User: The target is a Cupin type-2 domain-containing protein from Bacillus.

Target sequence: MELMIANIPGNGGEMLFHKHRNEQIGICISGGYDMTIEGFTEKMEFGTTYFCDPKEDHGAINPKPEASKSINLFFPPRYNRLKPKAPKVKK

Starting binder: MSKEFEIEFRQIITEEELAKLTEEDIESLSPEVQEIAKRVEKLMKRKGYSPEQIKLALKLGFLVAQQ

Structure prediction before any mutation:
Amino acid sequence: MELMIANIPGNGGEMLFHKHRNEQIGICISGGYDMTIEGFTEKMEFGTTYFCDPKEDHGAINPKPEASKSINLFFPPRYNRLKPKAPKVKK
Amino acid sequence: MSKEFEIEFRQIITEEELAKLTEEDIESLSPEVQEIAKRVEKLMKRKGYSPEQIKLALKLGFLVAQQ
């Protein structure tokens, strides 16, 4: 599986509508955003979780002033955009 | 200045990499992460993934996001 951390900027930051063959789980962990999947929109807030089936069209917009952060899991990995990351992140 | 989302982190996680996380690391998950893991577990029953793999991936995701 692939783990991906996304940041959606505040004040109208967006994830453009797209689809892929990968199954996806998204979990909002900071801020909030409006997620639209196949024309149905849900407000994401801390802990809100969605599932995208293969090739479901999905996009998001963050209307809040603060940035939003999400955990995303892909099954299988999206190899066409992968690059290596350190297993641990230190500040 | 772009208003499009940014990828802050991504990694392929294998079952071997998940197995390297100790059971103590899993049990130390915060109550909020455990609650999210329960929601994800319900969704994943339909997809055949093990609840433990999901809990470990969420733990790693939260640790990375807090850094």

All structures and binding effects discussed here come from prediction, not measurement.

What would you expect from applying F5→H and L43→R to this binder, our first reference?

Model: Expect weaker binding, likely. Loop residue F5 rests against target I8 and M15, and helical L43 against target T49. Neither replacement can be placed reliably. Adding polarity at these contacts may be costly, but the two effects can't be separated.

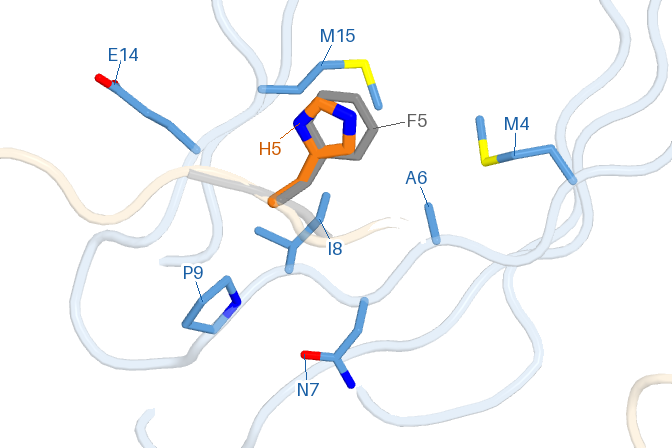
F5→H near target I8, E14 and M15, with the old side chain gray, the new one orange and target residues blue. The close-ups each come from a single predicted structure, whose polar contacts are dashed; some don't hold up in repeat predictions, and the text doesn't count them.

User: Is the E32→Y mutant better, worse or the same as the reference?

Model: Worse, by prediction. Either side chain lies against target F46 from the second helix, but the mutant loses the contact between binder F62 and F46. Tyrosine may disturb the packing around that ring.

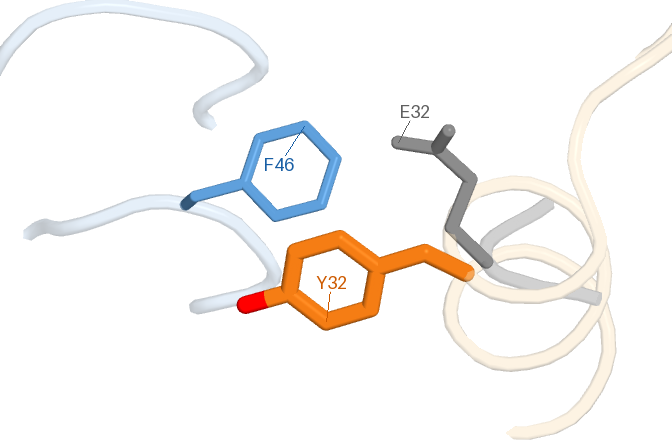
E32→Y beside target F46.

User: Would M1→S, F5→Y and A37→I together count as affinity-maturing?

Model: Yes, predicted affinity improves, making this the new reference. Y5 keeps the contacts with target I8 and M15 and the backbone hydrogen bond to E14, and also reaches A6. Binder positions 1 and 37 have no lasting contact before or after. Binder L58 gains target L73, while binder F62 leaves F46. No single substitution can take the credit.

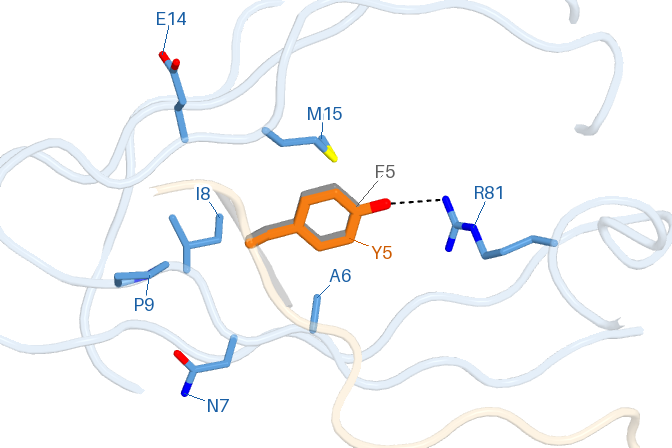
F5→Y among target A6, I8, E14 and M15.

User: Should I expect E4→N to leave binding intact, or change it?

Model: Leave it intact, in the model, so the reference stays. Both versions of this loop residue only graze target P9, E14 and L16, which may be why the charge matters little.

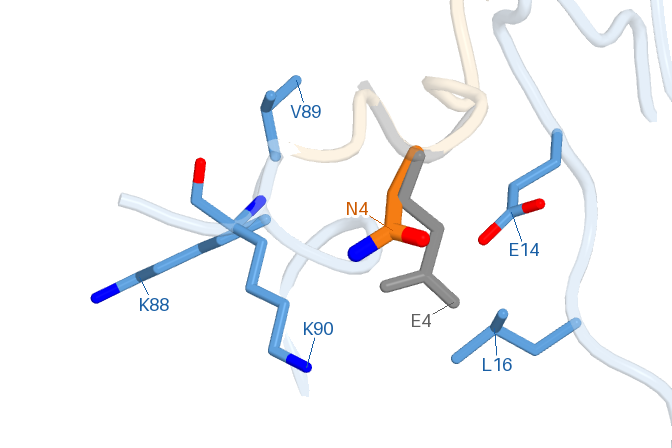
E4→N near target E14 and L16.

User: What would you expect from E4→N combined with I54→V?

Model: Expect roughly unchanged binding, and the same reference. In the third helix, valine keeps isoleucine's contact with target F75 but no longer reaches M1. Since E4→N was neutral alone, that extra reach appears dispensable.

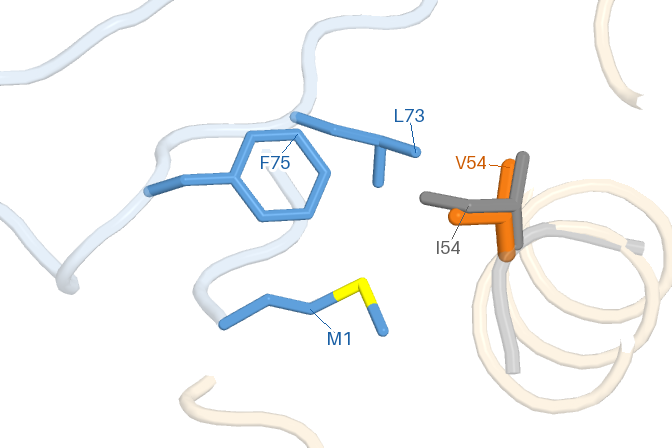
I54→V near target M1, L73 and F75.

User: How does a mutant with Y49→E and F62→M compare with the reference?

Model: It is predicted to be worse. Loop residue Y49 hydrogen-bonds to target E23 and leans on F75. Glutamate gives up both and puts a negative charge near E23, a plausible penalty. Binder M62 still meets target I29 and I71, though it could share the blame.

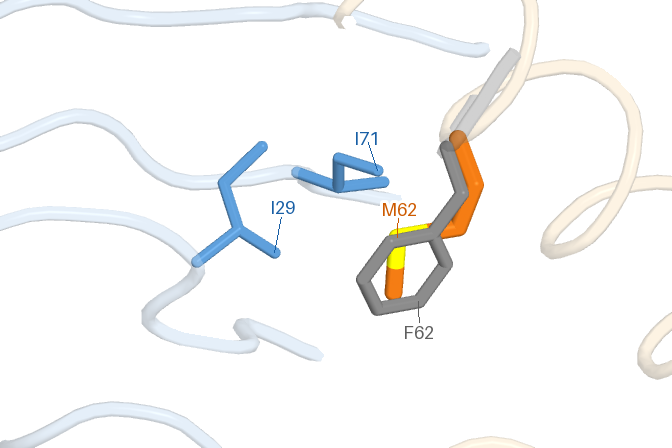
F62→M beside target I29 and I71.

User: Would E6→A with F62→M mature affinity?

Model: No, predicted affinity drops steeply. Binder E6 pairs its backbone with target N7. The alanine instead meets target I8, M15 and E14, the partners of binder Y5, suggesting the strand has slipped out of register. M62 again keeps target I29 and I71, and its share is unresolved.

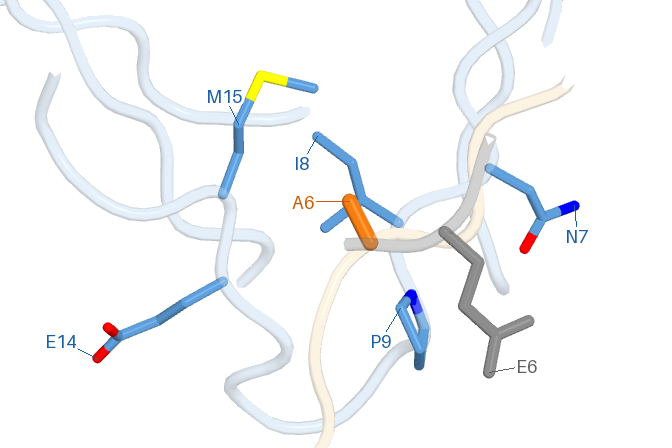
E6→A near target N7, I8, E14 and M15, with the old binder overlaid on the new pose.

User: Should Y49→K leave binding as it is, or change it?

Model: Change it for the better, by prediction, and it becomes the reference. Lysine replaces the hydrogen bond to target E23 with a salt bridge while keeping contact with F75. A long hydrocarbon stem with a positive tip seems to suit this pair. Binder R10 also gains a hydrogen bond to the backbone of target R78.

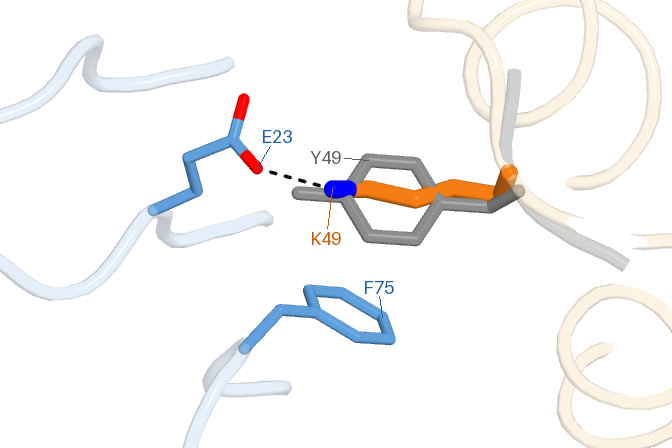
Y49→K beside target E23 and F75.

User: What would you expect from K49→A?

Model: Expect weaker binding, likely, so lysine stays. Alanine loses both the salt bridge to target E23 and the contact with F75, supporting the idea that this position needs reach and a partner for the acid.

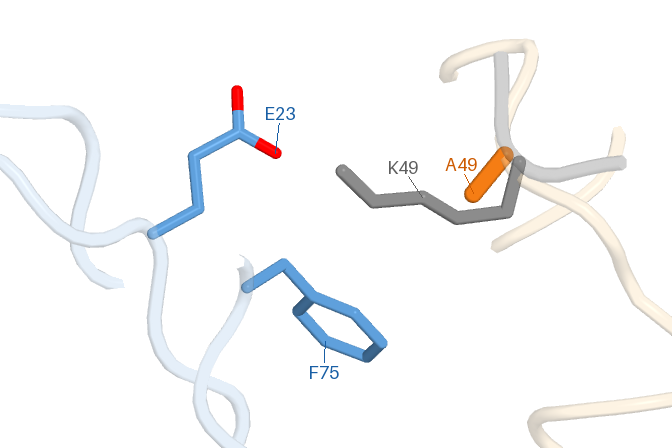
K49→A near target E23 and F75.

User: Is M44→G better, worse or the same?

Model: Better, in the model, and it is carried forward. Methionine in the second helix touches target F75, whereas glycine merely brushes I25. However, binder V40 gains target I25, and binder I54 gains L73. Removing bulk may let the helices settle closer, outweighing glycine's usual cost to a helix.

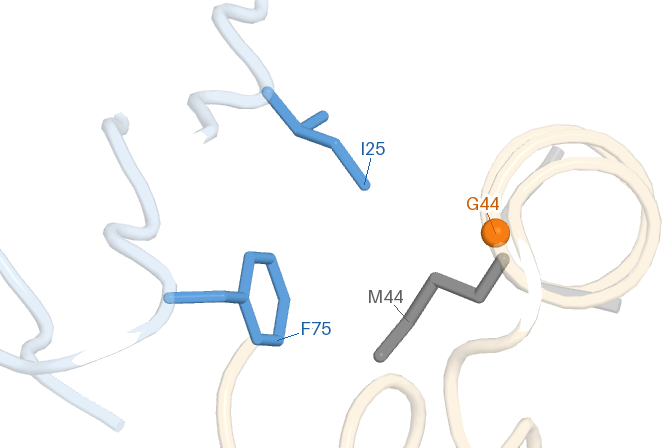
M44→G near target I25 and F75.

User: Would Y5→A with E23→Q be affinity-maturing?

Model: No, predicted affinity stays flat, and the reference stands. Alanine loses target A6 but keeps I8, M15 and the backbone bond to E14, so a ring seems unnecessary here. Binder position 23, in the first helix, has no persistent target contact either way.

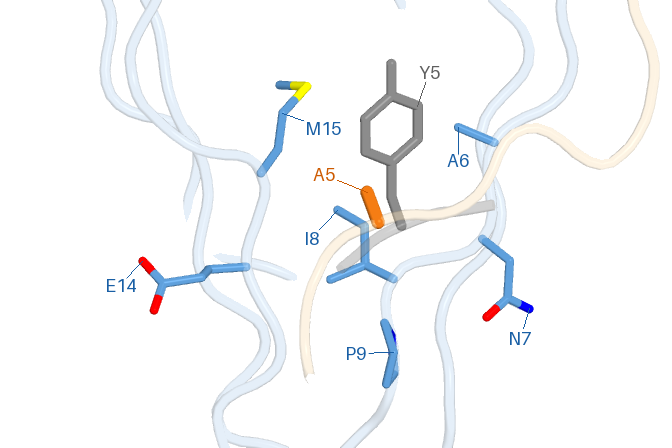
Y5→A among target A6, I8, E14 and M15.

User: Should I expect K3→E to alter binding?

Model: Expect it to stay intact, with no change of reference. This loop position loses its hydrogen bonds to the backbone of target G10 and N11 but keeps its main-chain pairing with E14. The pairing may matter more than the side chain.

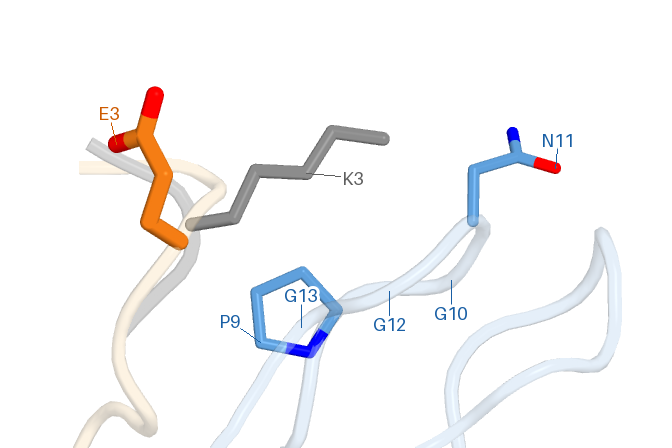
K3→E near target G10 and N11.

User: What would you expect from I7→M, I36→M and G44→N together?

Model: Expect much weaker binding. On the binder's strand, M7 keeps target M4 and R81. In the second helix, M36 adds target I27 to F46 and G47, and N44 skims I25 and F51. Meanwhile binder V40 loses target I25 and I27, and binder L58 loses I27. Added bulk at 36 or 44 may disrupt that hydrophobic patch, though no substitution is isolated.

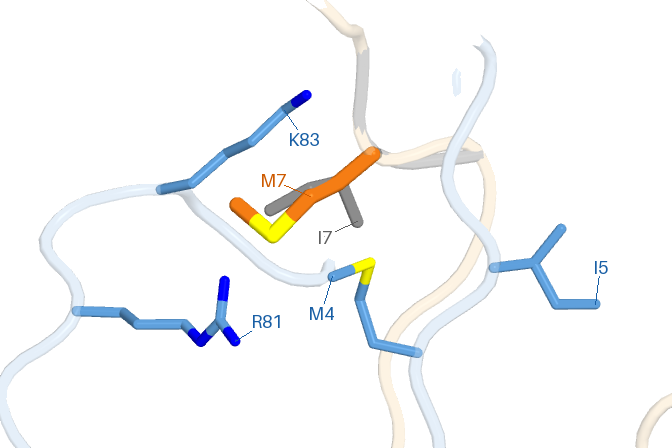
I7→M near target M4 and R81.

User: Is the mutant with E4→N and L60→H better, worse or the same?

Model: Better, by prediction, so both enter the reference. Binder N4 trades a firm contact with target L16 for glancing ones with P9, E14, M15 and L16. In the third helix, histidine sits against target L3 as leucine did. The earlier neutrality of E4→N points toward H60, but that was on another background, and the contacts don't explain the gain.

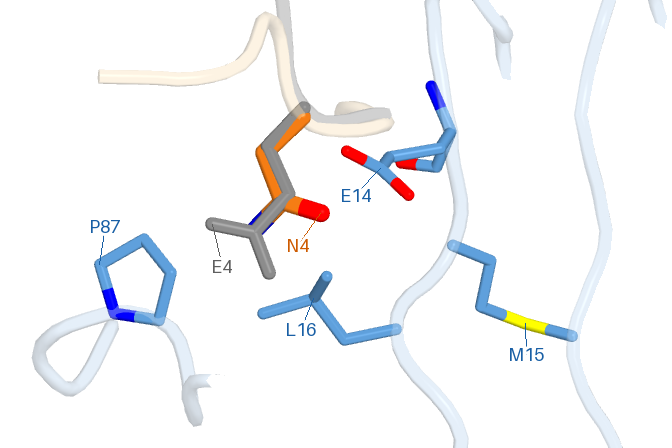
E4→N near target E14, M15 and L16.

User: Would L58→F mature affinity?

Model: No, it sharply erodes predicted affinity. From the third helix, leucine meets target I27 and L73, and phenylalanine adds I25 and I71. But binder V40 loses target I25, and binder K49 no longer lies against E23. The ring probably crowds a site that leucine already fills.

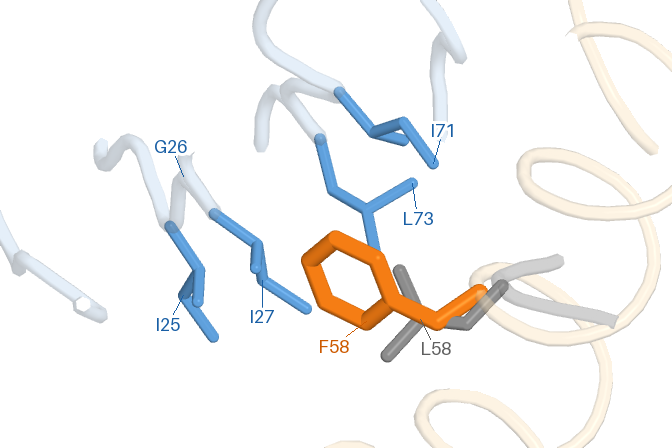
L58→F among target I25, I27, I71 and L73.

User: Should L43→V leave binding intact, or change it?

Model: Change it for the worse, in the model. Both side chains touch target F51, so the contacts alone don't explain it. Valine is shorter and less favorable in a helix, and either could contribute.

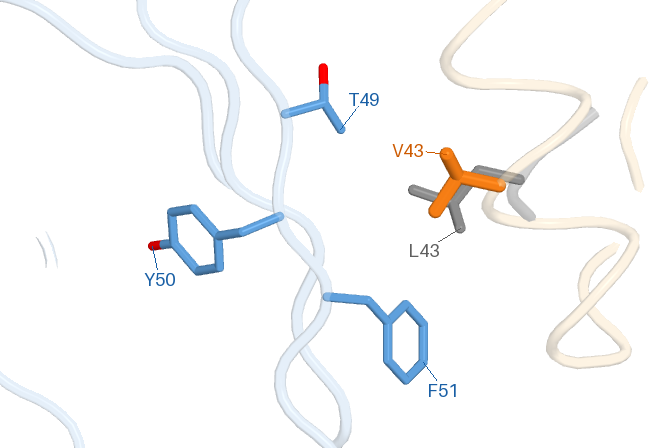
L43→V near target T49 and F51.

User: What would you expect from R39→L?

Model: Expect far weaker binding. Binder R39, in the second helix, only just reaches target G47, yet with leucine the prediction gives no dependable placement. So light a contact doesn't account for the loss.

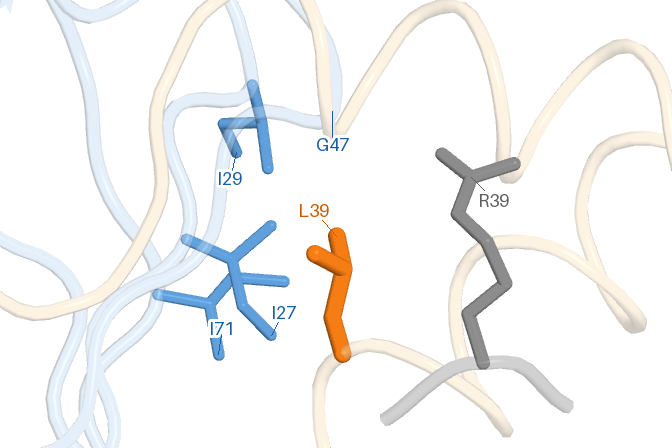
R39→L near target I27, I29 and G47, with the mutant overlaid on the earlier design's pose.

User: How does a mutant with S2→Y, Y5→H and E6→T compare?

Model: Far worse, by prediction. Binder position 2 loses its hydrogen bond to target E14. H5 gives up target A6, I8 and M15 and only grazes E14, while T6 loses the backbone pairing with N7. Binder K3 also lets go of target P9, G10 and E14. The N-terminal segment seems to peel away, with no single cause established.

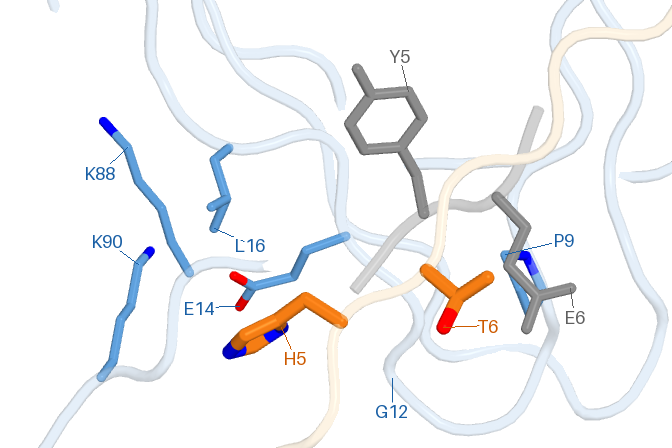
Y5→H and E6→T near target P9, E14 and L16, with the old binder overlaid on the new pose.

User: Which design is best overall?

Model: The one carrying M1→S, E4→N, F5→Y, A37→I, M44→G, Y49→K and L60→H. It is predicted to bind far better than the start, with a confidently modelled interface.

Final binder: SSKNYEIEFRQIITEEELAKLTEEDIESLSPEVQEIIKRVEKLGKRKGKSPEQIKLALKHGFLVAQQ

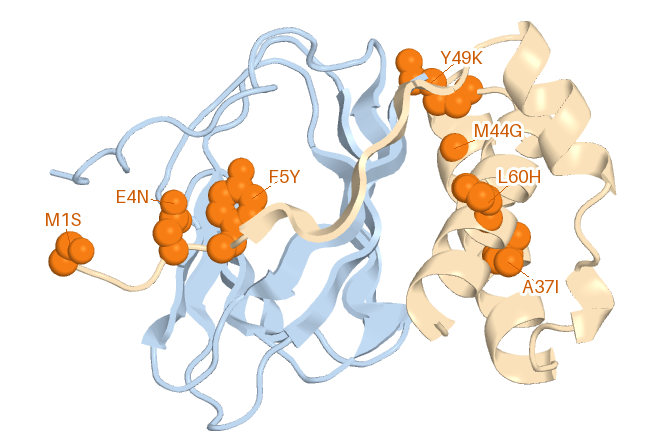
The final complex, with the target pale blue, the binder pale orange and side chains that differ from the start as orange spheres.

User: What does this target want from a binder?

Model: The predictions favor a paired strand backed by snugly packed helices. Binder residues 6 to 13 run along target M1 to N7 through backbone hydrogen bonds. Nonpolar I7, F9, I12 and I13 add packing, while binder E8 and R10 form salt bridges with target K69 and E2. Just before the strand, binder positions 3 and 5 hold the backbone of target E14. Position 5 covers target I8 and M15, and accepts phenylalanine, tyrosine or alanine.

On the helices, the predictions favor moderate hydrophobic side chains at binder 36, 40, 43 and 58, against target F46, I25, I27, F51 and L73, with leucine preferred at 43 and 58. They also favor glycine at 44, arginine at 39, and lysine at 49 to meet target E23 and F75.

They disfavor tyrosine at binder 32, leucine at 39, valine at 43, alanine at 49 and phenylalanine at 58. Histidine at 5, replacements for E6, an acid at 49 and methionine at 62 are suspect, but appear only in combinations. Touching more target residues brings no assured gain when neighboring side chains lose their own contacts.